# Mutations in a minibinder against a YokE-like PH domain-containing protein

Target sequence: MNIDVGTVVRWNNFPLPKYGEEKKPRWFICIGFTGIFAQVAEVYFCTTTAQIDKFNSGGIREKRDHYIFQTNHPKYSMFDENCIIDFEEKPYVVTKNKLNYHQNDIEIRGELDEQTLRMIYNCILKSNRRLSLMEKRDIHDSYNKFGITGLKKPK

Starting binder sequence: MPLSLSELHRRYRRIRRAYAAVLLAGSSGAAAEARLRRLRARLARVDAQMRAVMRRLGLSDDEIDEIMDSFEREDQ

The predicted pose of the binder on its target:
């Protein structure tokens, strides 16, 4: 249940939109917390997808800023398969109460290294148009509290 | 039409308190999540308005950050 900056989780039976959808595991990377009251903060999650074809040449998302986690590299072995983070997608925001309620479905898979976390931060700062300045600052401050400092401040 | 920094600060405090109250109530479900999203969006808008006012007054980004940090500490 210890989720901090860089924690990779697999959320089994993720509560998807209502009817008609099969529940599927969702993969998340924690990138920070809201800057409101520490005891009640919400968590910022980036998602990953195994739908790599969307980002290949000719794919619908080819030109989006993204990164492929290659699981043959030991530092990314926490993922079950090669997957992509799309830096232009809006992070998911989740209350700590929702995480606790679903804790039996949430598996901590591992922690990303500092180099990867710095890359994720820089790409979100550069390419994410869906986060407000306030939200980007929440992420910046969360990295600092985690011990990753010297980051360019959002403008 | 333009609100003063003092009025924006009052709105900021009110919205932060409402956001915290929803979180502290521990409510779950679609209605609570929708309200949190709306409150976060409103807070982000007021934050941007406050920063815009301070920039027009000639404050640097670092000075603005320091002032906003002090406002965030007021509620802790």
């Amino acid at each position: 249940m210890n989720i901090d900056v860089g924690t990779v989780v697999r959320w089994n039976n993720f509560p998807l939109p209502k009817y008609g959808e099969e529940k599927k595991p969702r993969w998340f990377i924690c990138i920070g917390f809201t800057g409101i009251f520490a005891q009640v903060a919400e968590v910022y999650f980036c998602t990953t997808t195994a739908q790599i074809d969307k980002f290949n040449s000719g794919g619908i998302r080819e030109k989006r800023d993204h990164y492929i986690f290659q699981t043959n590299h030991p530092k990314y072995s926490m993922f079950d398969e090669n997957c992509i983070i799309d830096f232009e997608e809006k992070p998911y925001v989740v209350t700590k109460n929702k995480l606790n309620y679903h804790q039996n479905d949430i598996e901590i898979r591992g922690e990303l290294d500092e180099q990867t976390l710095r890359m994720i931060y820089n790409c979100i700062l550069k390419s994410n148009r869906r986060l407000s300045l306030m939200e980007k600052r929440d992420i910046h401050d969360s990295y600092n509290k985690f011990g990753i400092t010297g980051l360019k401040k959002p403008k | 039409m333009p609100l003063s920094l003092s009025e924006l600060h009052r709105r900021y405090r009110r919205i932060r308190r409402a956001y915290a109250a929803v979180l502290l109530a521990g409510s779950s479900g679609a209605a609570a999540e929708a309200r949190l999203r709306r409150l976060r969006a409103r807070l982000a808008r007021v934050d941007a308005q406050m920063r815009a006012v301070m920039r027009r007054l000639g404050l640097s980004d670092d000075e603005i950050d320091e002032i906003m940090d002090s406002f965030e500490r007021e509620d802790q």

All structures and outcomes described here were computed, and none was measured in the laboratory.

## Helices 1 and 2 and the target's loops

The first variant, E33W+L36G, altered helix 2 of the starting binder, which served as the initial reference. Glu33 had formed a salt bridge with target Lys98, and Leu36 had grazed target Glu42 and Thr95. The predicted affinity was severely compromised. Trp33 packed against target Leu16 and Lys98, while Gly36 made no lasting contact. The lost charge pair and the placement of a flexible glycine in a helix may both have contributed.

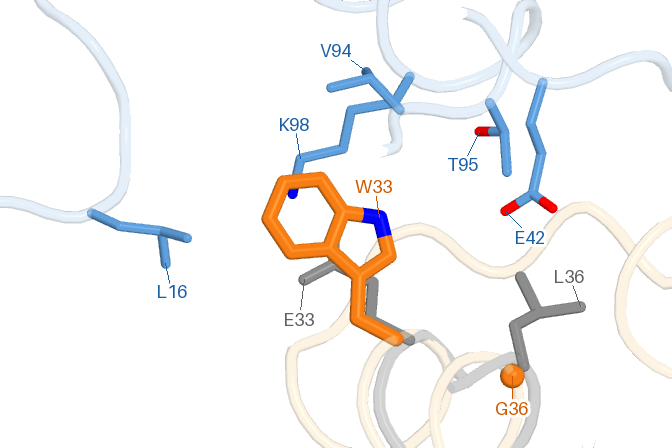
E33W+L36G near target Leu16, Glu42, Thr95 and Lys98, with old side chains in gray, new ones in orange and target residues in blue. Each close-up shows one of several predicted models, with close polar atoms joined by dashes; the text counts only contacts that most of the models share.

R16I+R40I replaced Arg16 in helix 1, which lay against target Ile36, and Arg40 in helix 2, which paired with target Glu42 and packed on Val93. In predicted binding, the variant was greatly impaired. It could not be placed reliably on the target. Isoleucine has neither the reach nor the charge of arginine, although the two mutations could not be judged separately.

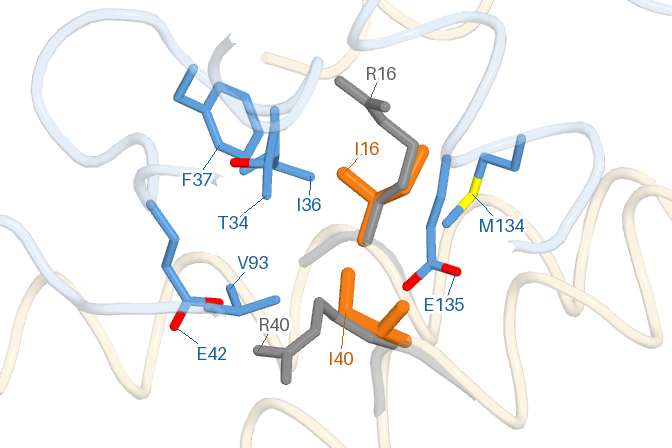
R16I+R40I laid onto the reference pose, near target Ile36, Glu42 and Val93.

R16Y+A20W changed the same Arg16 and its helix 1 neighbor Ala20, which rested on target Phe37. Modelled binding deteriorated sharply versus the reference. No dependable pose emerged, perhaps because the two aromatic rings crowded the target's Ile36–Phe37 loop.

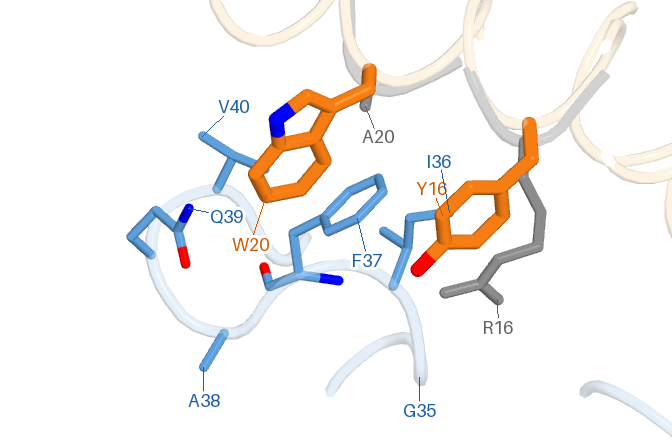
R16Y+A20W superposed on the reference pose, beside target Ile36 and Phe37.

L23Y+L24R replaced two helix 1 leucines that packed on target Val40, with Leu23 also reaching Glu42. With these mutations, the binder was predicted to hold the target far less firmly. Its position became uncertain, suggesting that this largely nonpolar contact was poorly suited to the added bulk, the charge or both.

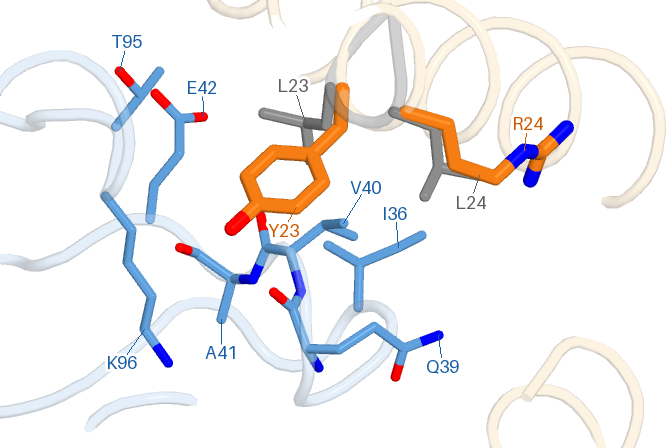
L23Y+L24R placed on the reference pose, near target Val40 and Glu42.

## The helix 3 edge and the region around target Glu42

D61E lengthened an acidic side chain in helix 3 that only brushed target Lys155. The predicted affinity was essentially unaltered, and the mutation was not kept. Glu61 had no persistent target contact, consistent with a peripheral site that tolerated either acid.

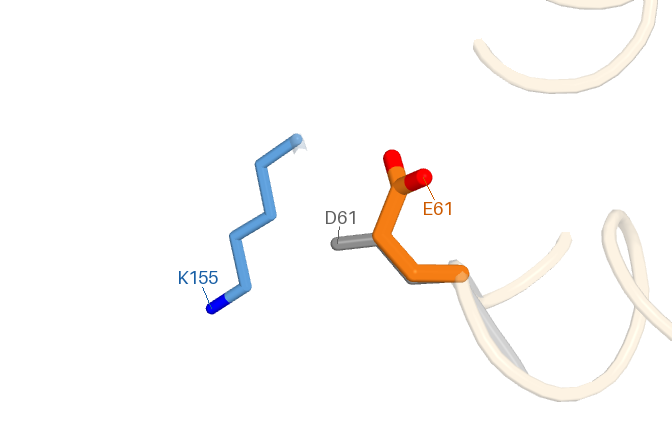
D61E beside target Lys155.

Y19K replaced helix 1 Tyr19, which packed on target Ile36 and Glu42 and hydrogen-bonded to the latter. Computed binding was severely impaired, and no reliable pose remained. Although lysine could in principle pair with the glutamate, a complementary charge apparently could not replace the ring and its hydroxyl.

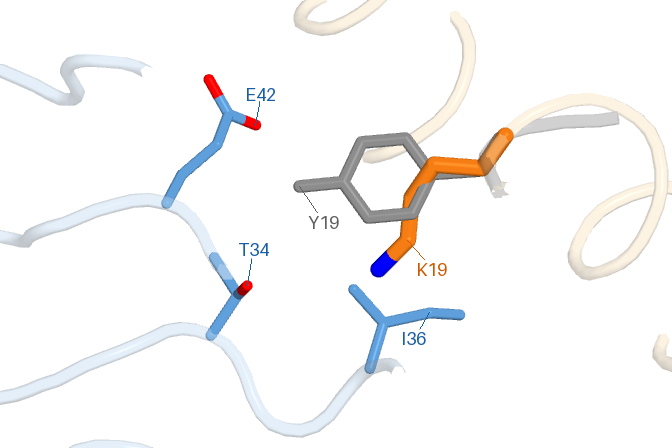
Y19K laid onto the reference pose, near target Ile36 and Glu42.

L23Y+D47W changed Leu23, in contact with target Val40 and Glu42, and helix 2 Asp47, which lay on target Met134. Predicted binding fell far below that of the reference. The complex was again poorly defined. Both variants containing Tyr23 had now fared badly, but either enlarged side chain could have caused crowding here.

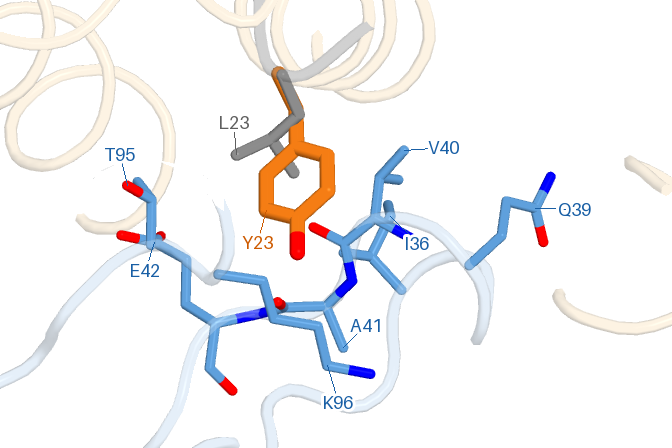
L23Y superposed on the reference pose, near target Val40 and Glu42.

Y19H put a smaller ring in place of the tyrosine that contacted target Ile36 and Glu42. The binder was expected to hold the target less firmly. His19 kept the packing on Ile36 and the hydrogen bond to Glu42, but no longer packed against Glu42. This partial mimicry probably explained why histidine cost less than lysine.

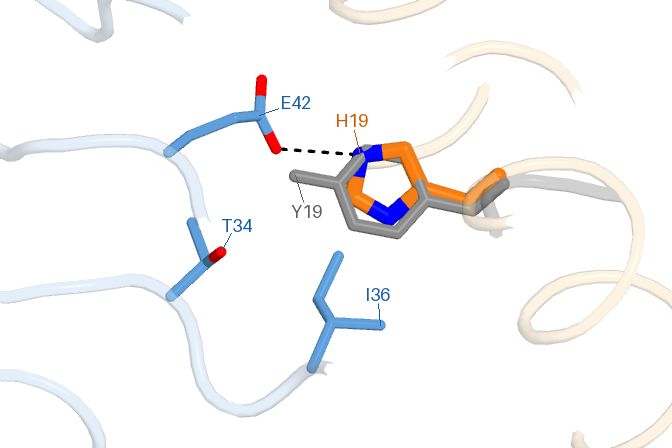
Y19H with target Ile36 and Glu42.

E33Y replaced the binder's salt-bridge partner for target Lys98, this time alone. The predicted affinity was compromised. Tyr33 hydrogen-bonded to target Thr95 and packed on Thr95 and Lys98, and other contacts appeared elsewhere. As with tryptophan, aromatic packing did not seem to make up for the lost charge pair.

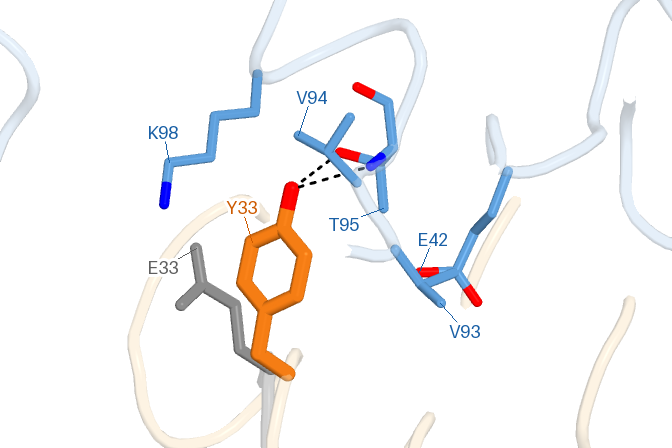
E33Y near target Thr95 and Lys98.

Y19M+R51K removed the Tyr19 contacts with target Ile36 and Glu42 and changed helix 2 Arg51, which sat near the like-charged target Arg137. In the prediction, binding was greatly impaired. No trustworthy pose was found. Methionine lacks both ring and hydroxyl, which fitted the other results at position 19, though Lys51 may have shared the blame.

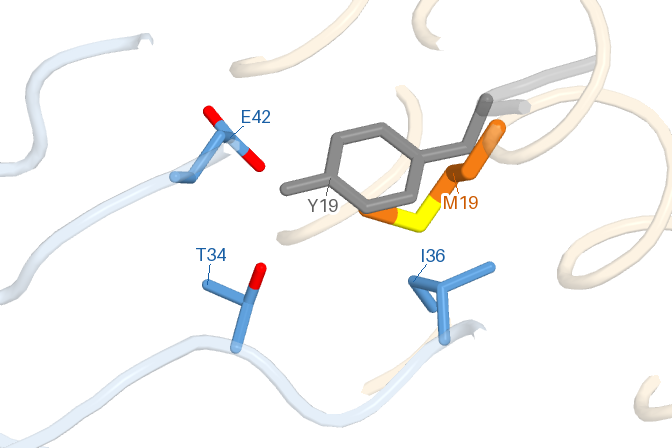
Y19M near target Ile36 and Glu42.

## The binder's loops and the flanks of the interface

Y12F+S28I changed Tyr12 in helix 1 and Ser28 in the following loop, neither of which touched the target consistently. Modelled binding improved, and this variant became the reference. Phe12 still made no steady contact, whereas Ile28 packed against Asn97, Lys98 and Tyr101 on a target helix. This new nonpolar contact was a plausible source of the gain, but S28I was not tested alone.

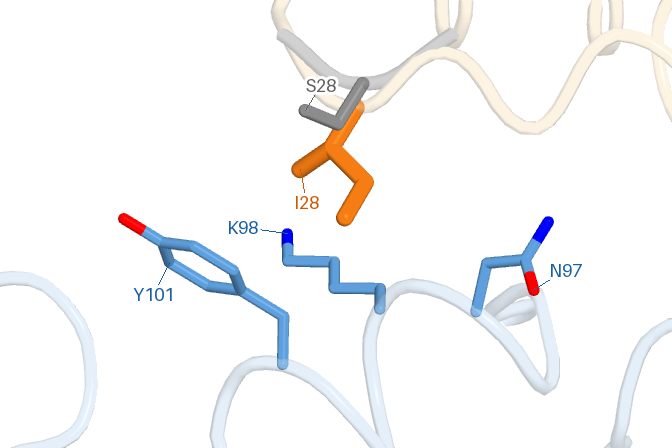
S28I with target Asn97, Lys98 and Tyr101.

E72I replaced a helix 3 glutamate that grazed target Gly35. With this mutation, the binder was predicted to hold the target more firmly, and it was carried forward. Ile72 itself still only grazed Gly35, so its own contacts did not explain the gain. Elsewhere, binder Arg16 gained a hydrogen bond to the backbone of target Ile36, Leu23 reached target Phe37 and Arg40 reached target Ile36, while Leu24 and Ala44 lost packing on target Val40 and Met134, respectively. Removing a charge beside a nonpolar loop may have let the binder settle differently.

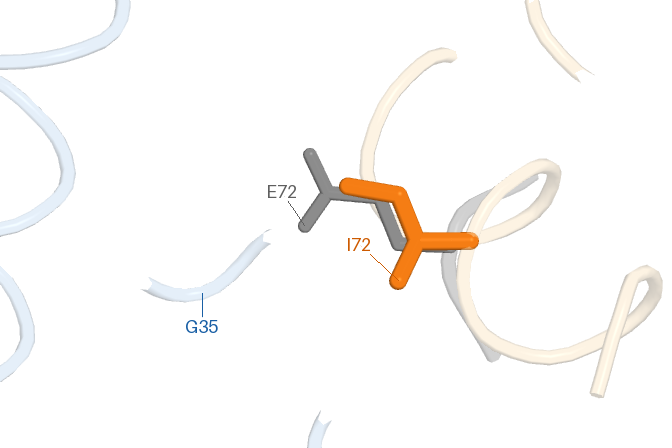
E72I beside target Gly35.

G26A+A44K altered loop Gly26, in marginal contact with target Asn97, and helix 2 Ala44, which now only brushed target Ser132 and Met134. The expected affinity was severely compromised. Ala26 still grazed Asn97. Lys44 packed on target Ser132 and Glu135 and paired with the latter, but also approached the like-charged target Lys90. Binder Leu23 and Leu24 lost contact with target Phe37, and Ile28 with target Lys98. A stiffer loop or the long lysine may have displaced the binder.

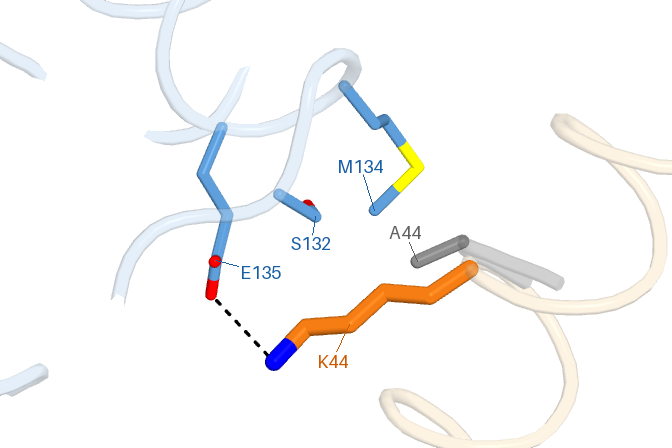
A44K near target Ser132, Met134 and Glu135.

L24Y+Q76K changed Leu24, now packed on target Phe37, and C-terminal Gln76, which skimmed target Ala38. The variant was impaired in predicted binding. Neither new side chain kept a steady contact, and binder Arg40 left target Ile36. Loss of the leucine packing was a possible cause, although the terminal lysine could not be excluded.

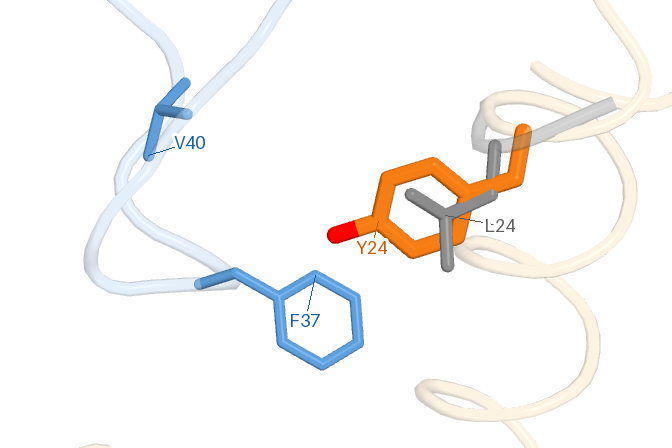
L24Y near target Phe37 and Val40.

A20G+D61E removed the Ala20 methyl group that rested on target Phe37 and revisited Asp61, at the margin of target Lys155. Computed binding held about steady, and the reference was retained. Gly20 only grazed Phe37, and Glu61 again made no lasting contact. The methyl group therefore appeared to contribute little.

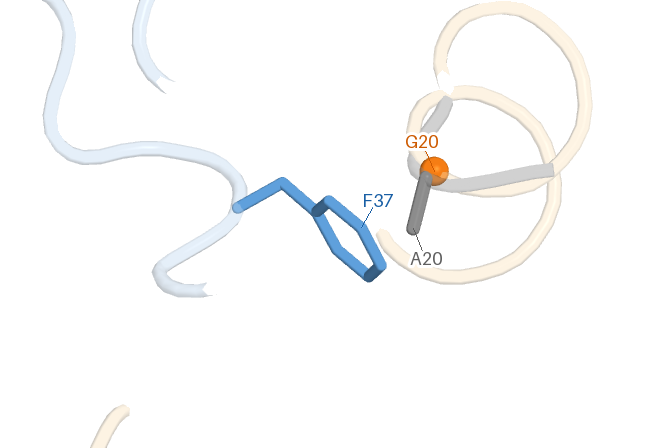
A20G beside target Phe37.

## Around target Gly35–Glu42 and Leu133–Arg137

R51Q neutralized binder Arg51, which in this reference packed on target Leu133 while lying close to target Arg137. The binder was predicted to hold the target less firmly. Gln51 made only glancing contact with either residue. Binder Asp47 gained a salt bridge to Arg137, but Asp65 lost both its salt bridge and its packing there. These losses apparently outweighed any relief of charge repulsion.

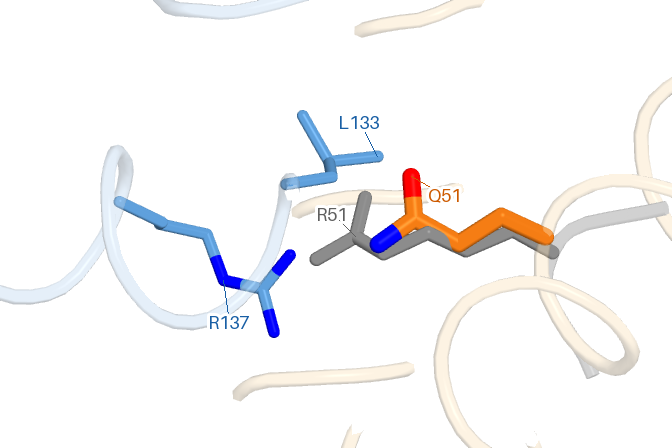
R51Q with target Leu133 and Arg137.

I72M+Q76L replaced Ile72 and Gln76, which lightly touched target Gly35 and Ala38, respectively. The predicted affinity improved, and both mutations entered the reference. Met72 packed on target Gly35, Ile36 and Met134, and Leu76 on target Phe37, although binder Asp65 lost its salt bridge to target Lys153. The longer, flexible methionine and the terminal leucine probably covered more nonpolar surface, but their shares were not separated.

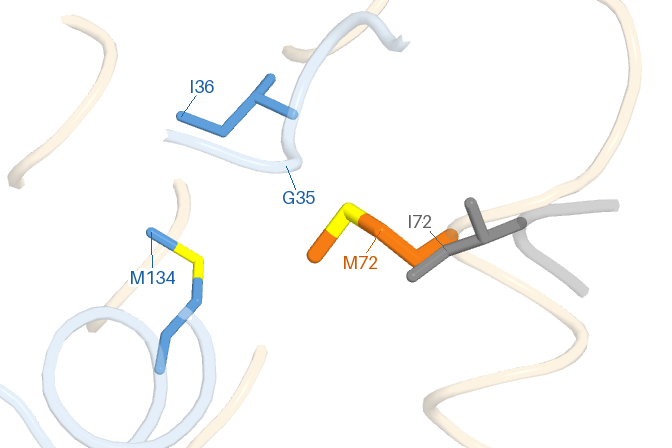
I72M with target Gly35, Ile36 and Met134.

Y19N+L43I changed Tyr19, still against target Ile36 and Glu42, and helix 2 Leu43, which packed on target Ile36 and Met134. Modelled binding was greatly impaired, with no reliable placement of the binder. Asparagine was probably too short to reproduce the tyrosine contacts, and the β-branched isoleucine may also have fitted poorly.

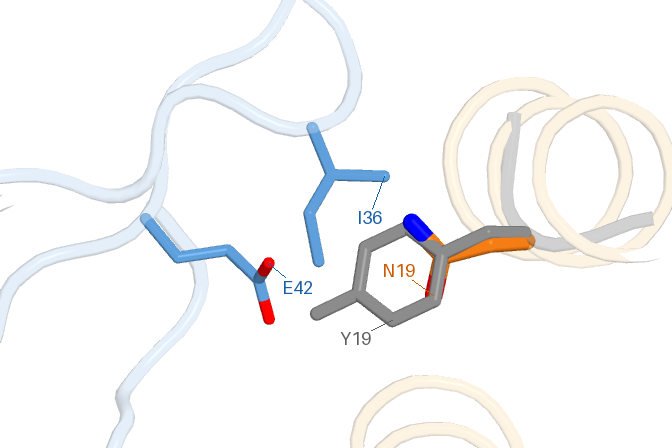
Y19N laid onto the reference pose, near target Ile36 and Glu42.

L23F+D65E enlarged Leu23, packed on target Phe37, Val40 and Glu42, and helix 3 Asp65, which packed and paired with target Arg137. Predicted binding deteriorated sharply versus the reference. The pose was left unresolved. A ring at position 23 again accompanied a large loss, though the longer acid might also have disturbed the salt bridge.

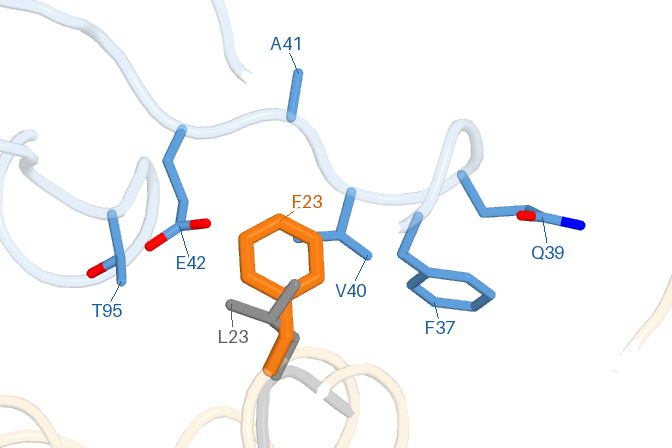
L23F superposed on the reference pose, near target Phe37, Val40 and Glu42.

## The final interface and the target's preferences

The best design carried Y12F+S28I+E72M+Q76L. It was predicted to bind far better than the starting binder, with a confidently modelled interface.

Final binder sequence: MPLSLSELHRRFRRIRRAYAAVLLAGSIGAAAEARLRRLRARLARVDAQMRAVMRRLGLSDDEIDEIMDSFMREDL

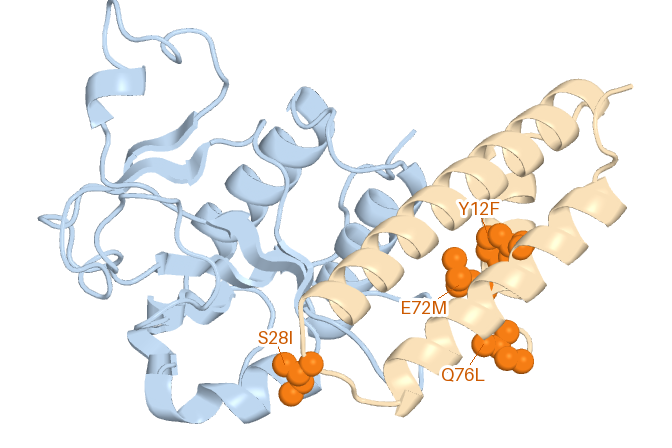
The whole final complex, with the target in pale blue, the binder in pale orange and side chains that differ from the start as orange spheres.

The predictions favored nonpolar coverage of target Gly35, Ile36, Phe37, Val40 and Met134, supplied by binder leucines at 23, 24, 43 and 76 and methionine at 72. Isoleucine at 28 extended the interface to target Asn97, Lys98 and Tyr101. Each retained variant made contact positions at the edge of the interface more nonpolar or extended their reach.

Tyrosine was preferred at binder position 19, where it combined packing with a hydrogen bond to target Glu42. Single mutations also supported glutamate at 33, opposite target Lys98, and arginine at 51, against target Leu133. The final model further relied on binder Arg16 bonding to the backbone of target Ile36, Arg40 pairing with target Glu42 and Glu135, and Asp65 and Asp69 pairing with target Arg137, though none was tested alone.

The predictions argued against replacing binder Tyr19, trading the Glu33 salt bridge for aromatic packing, or neutralizing Arg51 merely because a like charge lay nearby. On the weaker evidence of paired mutations, they also disfavored rings at 23, large side chains at 20 and 44, and replacing Leu24 with tyrosine or arginine.